# Editing a nanobody against an MmcQ/YjbR family protein

The target is an MmcQ/YjbR family DNA-binding protein from Microbacteriaceae.

Target sequence: MSVDQDNDVLVTSDGLRARGRLFAFMDGNDLVVALPEARARDLIQRAVGYEFEATGHPGRAWVRIRDRQLWSELAREAHEYVGEPPVGGDS

Starting nanobody binder, numbered sequentially: QVQLVESGGGLVQAGDSLRLSCAASGRTSSIISMGWFRQAPGKERERVASITLAIDFTDYADSVKGRFTISRDNAKRTLYLQMNTLKPEDTAVYYCAARDSSDVWYWGQGTQVTVSS

Computed backbone of the complex, before any changes:
């Protein structure tokens, strides 16, 4: 049964997906989100997020978020990011 | 082994509000998400709203953003959909759905919402 029509969130046992792409998941008691590399680095530098070693995608990095108050906001940011169309990516 | 029972549907006029309820019972401790879907005659079922239980993350179809609100009452194991500013295009059978940690879907039998102009 199809429940996705656009960039709809699908909740799976592995985490949150949109367009078939995982963008957030729980690792232990922490949320891990995929964000643009510069954004993830900024969060880590400010000690808001922590490095998470996972298979990375170009221009996206995984960051661990321990502060539950930030989970919904950062998951939404990751969802919006995964839904962006590719930037004019032919060379 | 999760049962979902919807209520609150009916016939209303455009601009009216309705609140749908979904009572969940059975082995609900493994549920990872809940949501509302709808199906109009001759159309495919579509997602209306969902909530990811571990992080209270809500997501809405664009067509209902700002008009519909999903919420839940964990003590009563009840999911709600507050539908404001209803339009004829919202006419559909509304289904409560849940997904468990084994990625199994559970569905209610649906409640009819009819919005006349």
């Amino acid at each position: 049964m199809s429940v996705d029509q656009d960039n709809d969130v699908l909740v799976t046992s592995d985490g949150l997906r949109a367009r078939g792409r995982l963008f957030a998941f729980m690792d232990g008691n922490d949320l891990v989100v995929a964000l643009p590399e510069a954004r993830a680095r900024d969060l880590i530098q400010r000690a808001v997020g922590y490095e998470f070693e996972a298979t990375g995608h170009p221009g996206r990095a995984w960051v661990r978020i321990r502060d539950r108050q930030l989970w919904s906001e950062l998951a939404r940011e990751a969802h919006e990011y995964v839904g962006e169309p590719p930037v004019g990516g032919d060379s | 082994q999760v049962q979902l029972v919807e209520s609150g549907g009916g016939l209303v006029q455009a601009g009216d509000s309705l609140r749908l309820s979904c009572a969940a019972s059975g082995r609900t401790s493994s549920i990872i998400s809940m949501g509302w879907f709808r199906q109009a005659p001759g159309k495919e079922r579509e997602r209306v709203a969902s909530i990811t239980l571990a992080i209270d993350f809500t997501d809405y179809a664009d067509s209902v953003k700002g008009r519909f609100t999903i919420s839940r009452d964990n003590a009563k194991r009840t999911l709600y959909l507050q539908m404001n500013t209803l339009k004829p295009e919202d006419t559909a059978v509304y289904y409560c759905a849940a997904r468990d940690s084994s990625d199994v879907w559970y569905w209610g039998q649906g409640t009819q919402v009819t919005v006349s102009s």

All structures and binding outcomes here are computed, not measured.

## Aspartate in place of Ser101

The binder's Ser101, in CDR3, only grazes the target's Ser13. Is the aspartate variant predicted to retain less affinity than the starting design?

No, it holds more and becomes the running best. Aspartate also just grazes Ser13, so the contacts do not explain the gain.

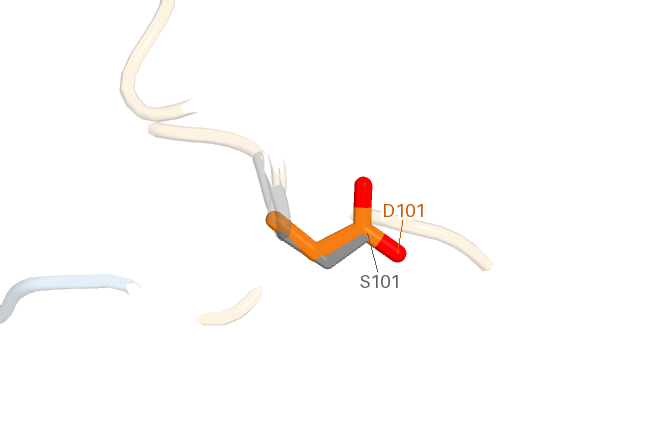
Aspartate (orange) in place of Ser101 (gray), with no target residue (blue in these close-ups) near enough to draw. Only one of the repeated predictions is pictured each time, with dashes for its possible hydrogen bonds; the discussion ignores those that don't recur across predictions.

## Proline, aspartate and serine in place of Ile32, Ala54 and Phe57

In CDR1, Ile32 meets the target's Val11 and Thr12. In CDR2, Ala54 brushes the target's Met26 and Trp71, while Phe57 lies against its Val9, Leu16 and the helix carrying Ala75 and Arg76. Would these edits help or hurt the predicted interaction?

Hurt, greatly. No reliable binding arrangement emerges. Losing the phenyl ring may empty a hydrophobic site, though no edit is isolated.

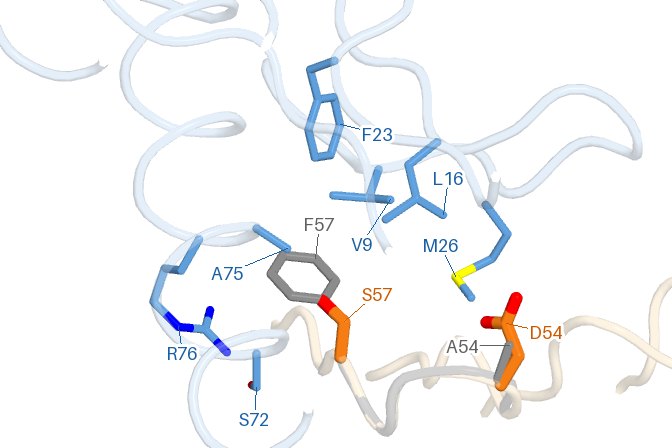
Serine in place of Phe57 and aspartate in place of Ala54, overlaid on the earlier pose near target Leu16, Met26 and Arg76.

## Asparagine, valine and glutamine in place of Ala54, Ile55 and Arg99

Beside the lightly engaged Ala54, Ile55 rests on the target's Leu31 and Trp71. CDR3's Arg99 hydrogen-bonds to the target's Val11 backbone. How is the computed thermodynamic favourability of binding affected?

It falls sharply, and the binder's placement becomes uncertain. Valine may be too short for its hydrophobic patch, but the other edits could contribute.

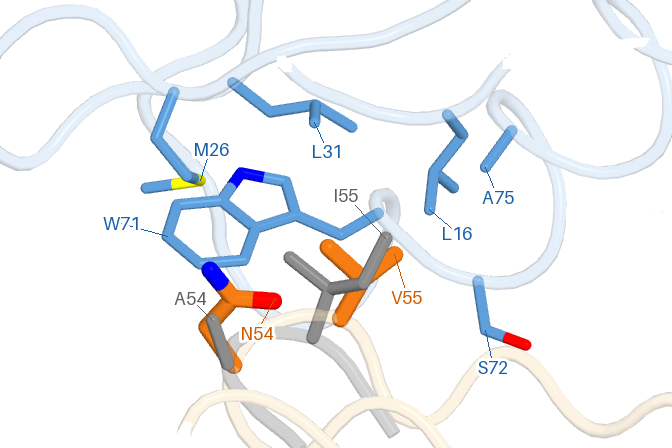
Valine in place of Ile55 and asparagine in place of Ala54, near target Met26, Leu31 and Trp71.

## Threonine and aspartate in place of Ile32 and Thr58

Ile32 contacts the target's Val11 and Thr12, and CDR2's Thr58 hydrogen-bonds with its Arg76. Does this variant retain less predicted affinity than the running best?

Yes, far less, with no dependable placement. Aspartate might seem a natural partner for arginine, but any benefit may be outweighed by losing isoleucine's hydrophobic surface.

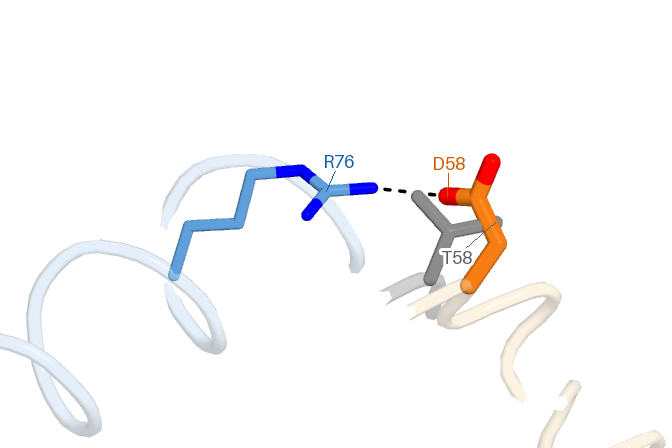
Aspartate in place of Thr58, beside target Arg76.

## Tyrosine, arginine and glutamine in place of Thr52, Ala54 and Arg99

CDR2's Thr52 touches the target's Val11 and Leu16, Ala54 skims its Met26, and Arg99 bonds to its Val11 backbone. Would these edits help or hurt in the model?

Help, and all carry forward. Tyr52 keeps threonine's partners, while Gln99 keeps the backbone bond and leans on Val11. Arg54 lies along Met26 and hydrogen-bonds to the target's Gly28 backbone and Asn29. Fuller packing and new bonds plausibly share the credit.

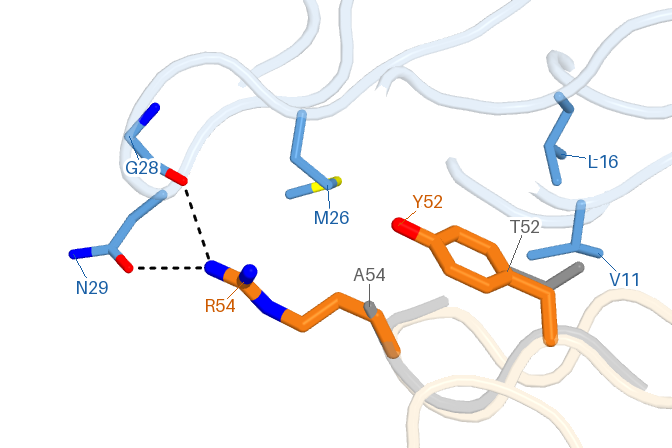
Tyrosine in place of Thr52 and arginine in place of Ala54, with target Val11, Leu16, Met26, Gly28 and Asn29.

## Methionine, serine and tyrosine in place of Tyr52, Arg54 and Phe57

Tyr52 covers the target's Val11 and Leu16, Arg54 bonds to its Gly28–Asn29 loop, and Phe57 sits between its strands and helix. What happens to the computed favourability of binding?

It drops steeply. Met52 keeps tyrosine's partners, but Ser54 loses the loop bonds. Tyr57 hydrogen-bonds to the target's His79 while leaving its Val9 and Phe23. The new bond probably cannot repay these losses.

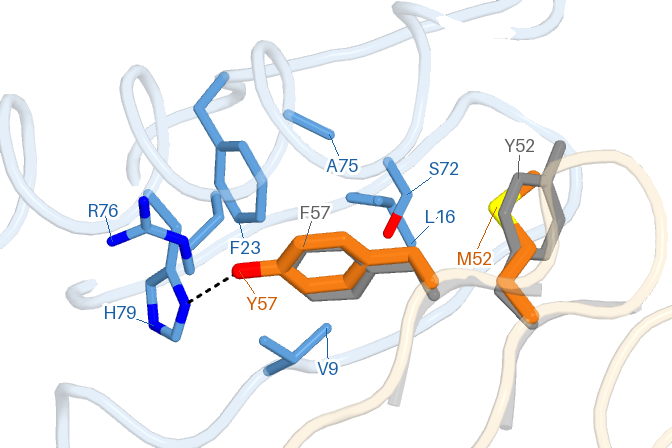
Tyrosine in place of Phe57 and methionine in place of Tyr52, near target Leu16, Phe23 and His79.

## Asparagine in place of Asp103

CDR3's Asp103 hydrogen-bonds to the target's Ser13 backbone. Is this variant expected to retain less affinity?

Yes, much less. Asn103 makes no lasting contact, and Arg54 loses its bond to the target's Asn29. A charged carboxylate is probably a better hydrogen-bond acceptor here than a neutral amide.

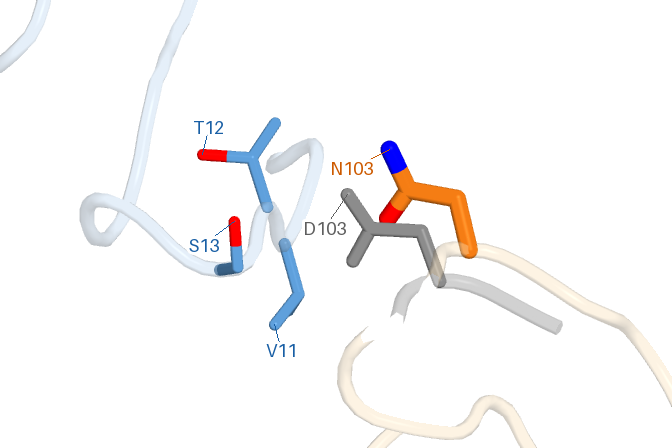
Asparagine in place of Asp103, beside target Val11, Thr12 and Ser13.

## Phenylalanine in place of Arg54

Arg54 touches the target's Met26 and bonds to its Gly28 and Asn29. Would phenylalanine help or hurt the modelled interaction?

Hurt. The ring keeps Met26 but cannot donate hydrogen bonds, suggesting that arginine's polar tip matters.

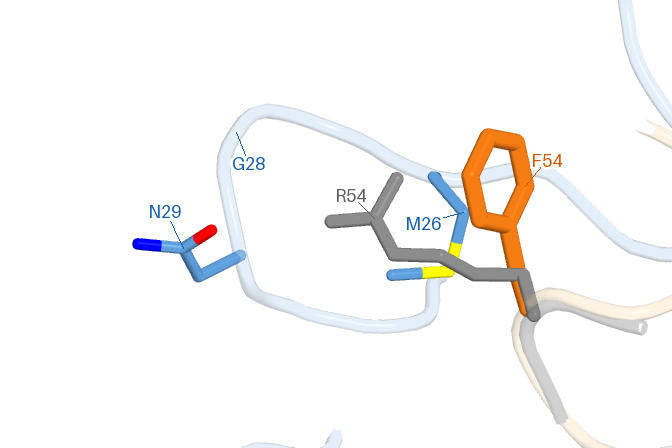
Phenylalanine in place of Arg54, with target Met26, Gly28 and Asn29.

## Proline and leucine in place of Thr58 and Gln99

Thr58 makes a backbone hydrogen bond to the target's Arg76, and Gln99 touches and bonds to its Val11. How does the predicted favourability of binding respond?

It goes up, making this the running best. Both hydrogen bonds vanish, as does Arg54's to the target's Asn29, but Leu99 stays against Val11 and Tyr52 now reaches the target's Met26. Leucine may suit valine better, or proline may stiffen CDR2; the trial cannot separate them.

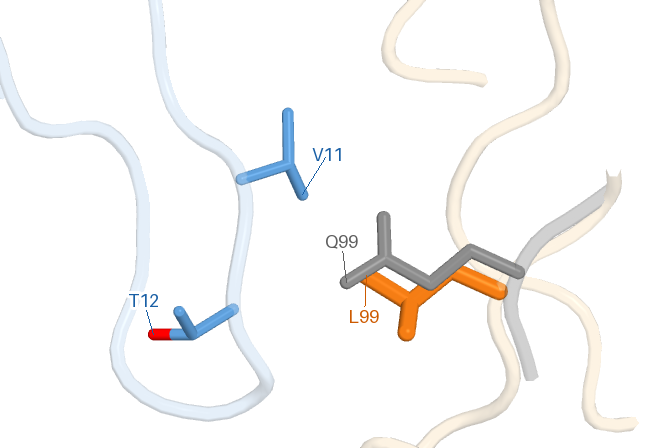
Leucine in place of Gln99, beside target Val11 and Thr12.

## Asparagine, proline and glutamine in place of Tyr52, Arg54 and Leu99

Tyr52 spans the target's Val11, Leu16 and Met26, Arg54 bonds to its Gly28, and Leu99 meets its Val11. Does this variant retain less computed affinity?

Yes, far less. Gln99 regains its backbone bond, but Asn52 keeps only Leu16 and Pro54 loses the Gly28 bond. Thinner CDR2 contact is a likely cause.

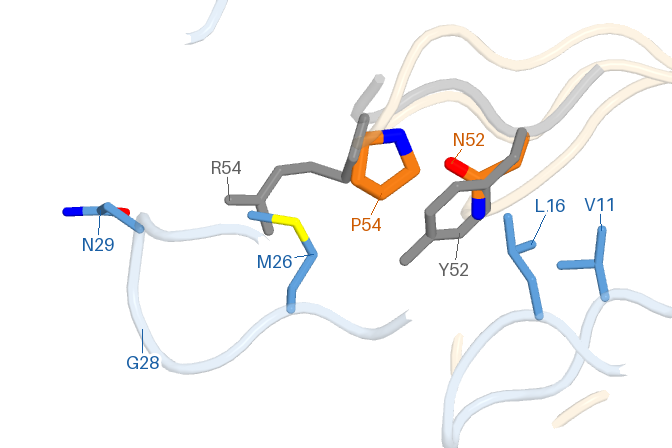
Proline in place of Arg54 and asparagine in place of Tyr52, near target Val11, Leu16, Met26 and Gly28.

## Isoleucine, arginine and tryptophan in place of Tyr52, Asp56 and Leu99

Tyr52 and Leu99 share the target's Val11, while CDR2's Asp56 only skims its Ser72. Would these edits help or hurt predicted binding?

Hurt, badly. The model finds no convincing arrangement, so lost ring contact, reversed charge and added bulk all remain possible causes.

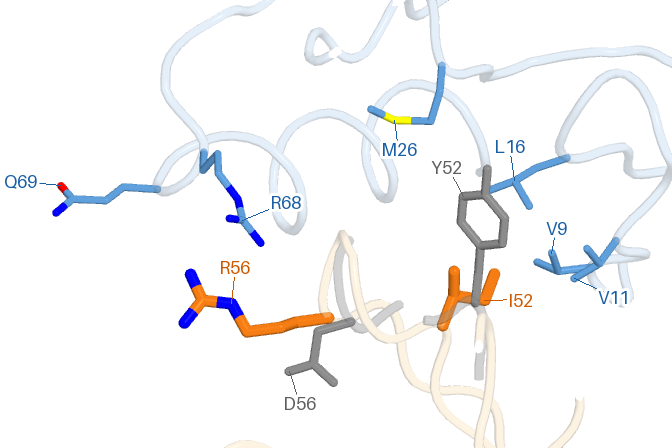
Isoleucine in place of Tyr52 and arginine in place of Asp56, near target Val11, Leu16, Met26 and Arg68.

## Glutamine and tryptophan in place of Ser33 and Phe57

CDR1's Ser33 touches the target's Val11, and Phe57 nestles among its Leu16, Phe23, Ala75 and Arg76. How is the modelled favourability of binding affected?

It goes down sharply. Both replacements keep those partners, but framework Arg47 loses its salt bridge to the target's Asp8, and Tyr52 leaves the target's Met26. The larger side chains may shift the binder.

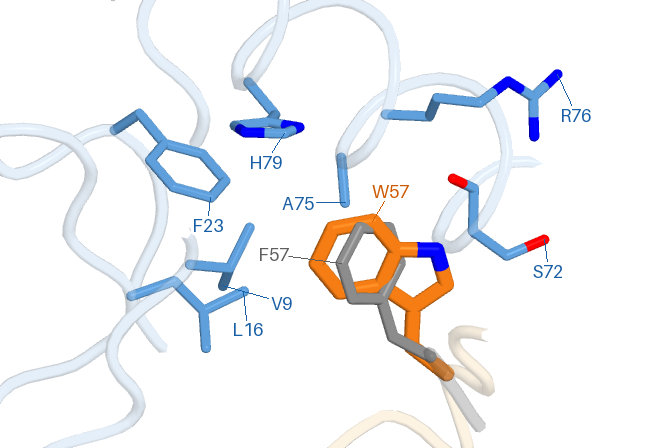
Tryptophan in place of Phe57, among target Leu16, Phe23, Ala75 and Arg76.

## Glutamate in place of Ile55

Ile55 rests against the target's Leu31 and Trp71. Is the glutamate variant predicted to retain less affinity?

Yes, far less, and no trustworthy complex emerges. Burying a charge against these hydrophobic residues is probably costly.

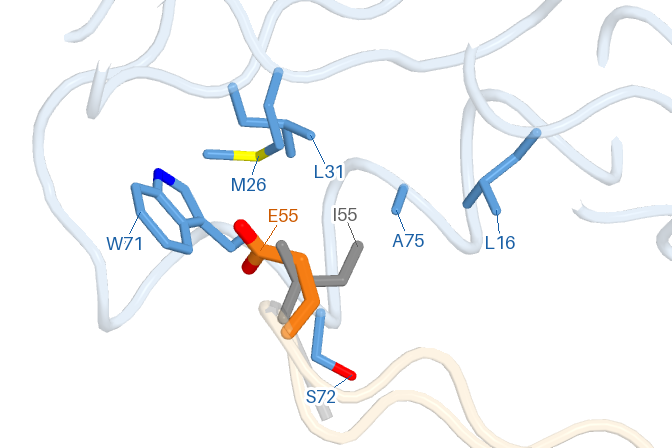
Glutamate in place of Ile55, overlaid on the earlier pose near target Leu31 and Trp71.

## Tyrosine, arginine and glycine in place of Arg54, Phe57 and Pro58

Arg54 bonds to the target's Gly28, Phe57 sits by its Leu16 and Phe23, and Pro58 brushes its Arg76. Would these edits help or hurt the computed interaction?

Hurt, greatly, leaving the placement unresolved. Arginine may fit poorly in a hydrophobic site beside Arg76, and glycine may loosen the loop.

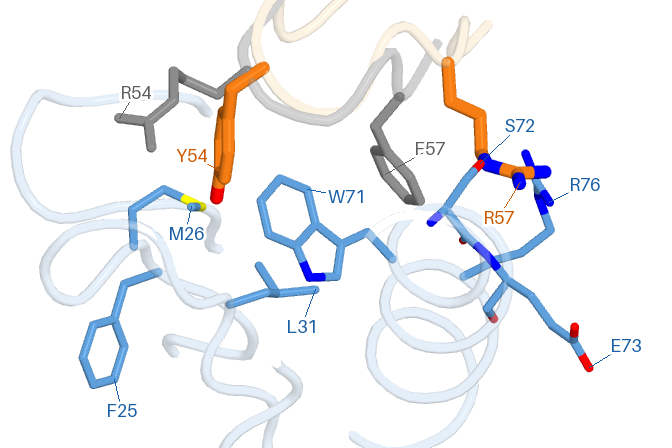
Arginine in place of Phe57 and tyrosine in place of Arg54, overlaid on the earlier pose near target Met26, Trp71 and Arg76.

## Tryptophan and valine in place of Phe57 and Asp101

Phe57 lies between the target's strands and helix, while Asp101 grazes its Ser13. What happens to the predicted favourability of binding?

It plunges, with no reliable placement. Tryptophan may be too large, although losing the helpful Asp101 could also matter.

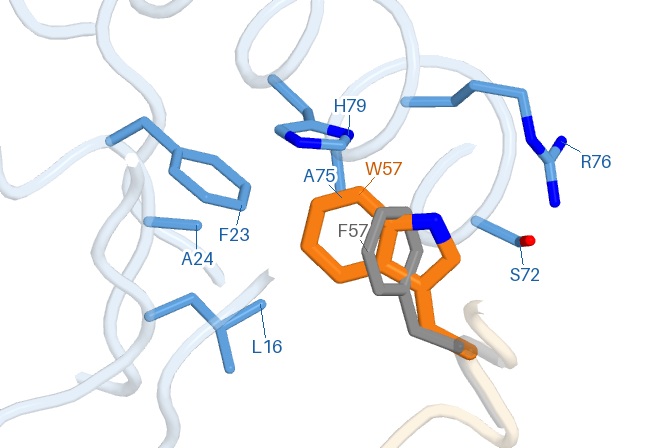
Tryptophan in place of Phe57, overlaid on the earlier pose near target Leu16, Phe23 and Arg76.

## Asparagine in place of Asp103, with Pro58 and Leu99 present

Asp103 now touches the target's Thr12 and bonds to both backbone and side chain of its Ser13. Does the variant retain less modelled affinity?

Yes, it retains less. Asn103 keeps the bonds but loses the close packing, and Tyr52 leaves the target's Met26. Again, the amide may bond more weakly.

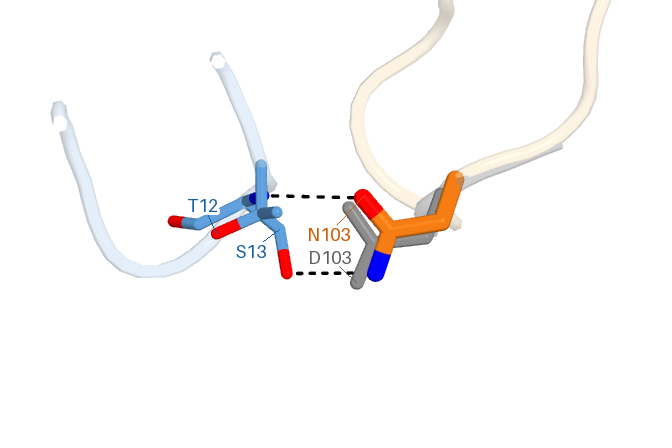
Asparagine in place of Asp103, beside target Thr12 and Ser13.

## Asparagine in place of Tyr52

Tyr52 bridges the target's Val11, Leu16 and Met26. Would asparagine help or hurt the predicted interaction?

Hurt, severely. Asn52 reaches only Leu16, and Ile32 also slips off Val11. A small polar side chain apparently cannot cover this hydrophobic surface.

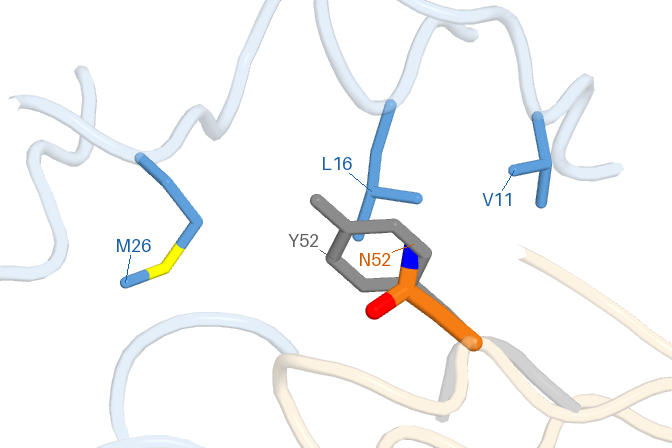
Asparagine in place of Tyr52, with target Val11, Leu16 and Met26.

## Threonine and tryptophan in place of Ser33 and Phe57

Ser33 meets the target's Val11, and Phe57 its Leu16, Phe23 and helix. How is the computed favourability of binding affected?

It falls steeply, and the arrangement is uncertain. Every Trp57 variant fares poorly, suggesting a size limit, though tryptophan is never tested alone.

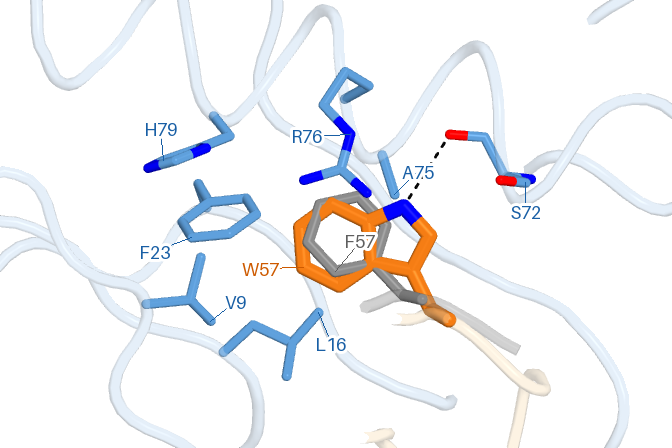
Tryptophan in place of Phe57, near target Leu16, Phe23, Ala75 and Arg76.

## Glutamates in place of Arg54 and Asp101

Arg54 touches the target's Met26 and bonds to its Gly28, while Asp101 skims its Ser13. Is this variant expected to retain less affinity?

Yes, far less. Glu101 still skims Ser13, and Glu54 keeps Met26 but loses the Gly28 bond. Glutamate's inability to donate that bond may contribute.

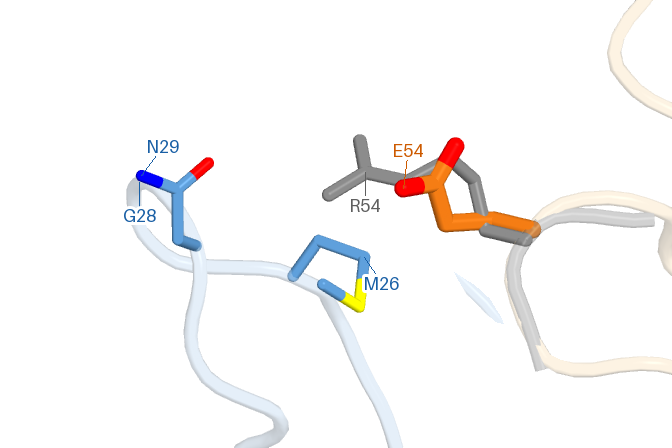
Glutamate in place of Arg54, with target Met26, Gly28 and Asn29.

## What this target wants from a binder

The overall best carries Tyr52, Arg54, Pro58, Leu99 and Asp101. It is predicted to bind far better than the start, with a confidently modelled interface.

Final sequence: QVQLVESGGGLVQAGDSLRLSCAASGRTSSIISMGWFRQAPGKERERVASIYLRIDFPDYADSVKGRFTISRDNAKRTLYLQMNTLKPEDTAVYYCAALDDSDVWYWGQGTQVTVSS

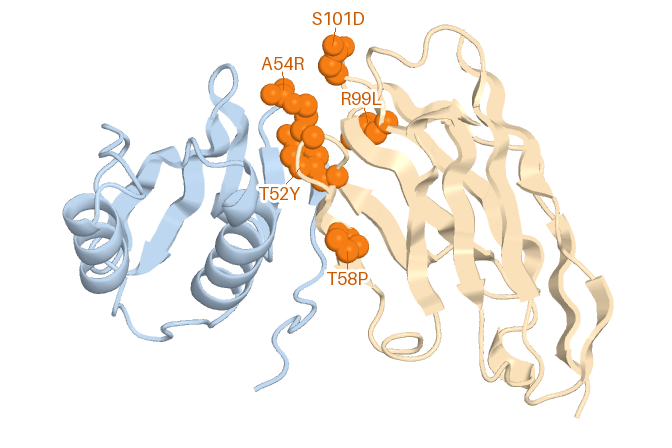
The final complex, with the target pale blue, the binder pale orange and side chains that differ from the start as orange spheres.

The predictions favor a hydrophobic core built on CDR2: tyrosine at 52 across the target's Val11, Leu16 and Met26, isoleucine at 55 against its Leu31 and Trp71, and phenylalanine at 57 between its strands and helix. The binder's Ile32, Ser33 and Leu99 gather around the target's Val11.

Around that core, they favor a long hydrogen-bond donor, arginine, at 54 for the target's Gly28 backbone, and aspartate at 103 for its Ser13. Aspartate at 101 helps without an evident contact to explain it. The binder's Arg47 pairs with the target's Asp8, and its Asp59 bonds to the target's Val9 backbone, though neither is tested by an edit.

The predictions argue against a small polar residue at 52, an acid at 55, and removing the donor at 54 or the charge at 103. Replacing Phe57 also looks risky, although that evidence comes only from combined edits.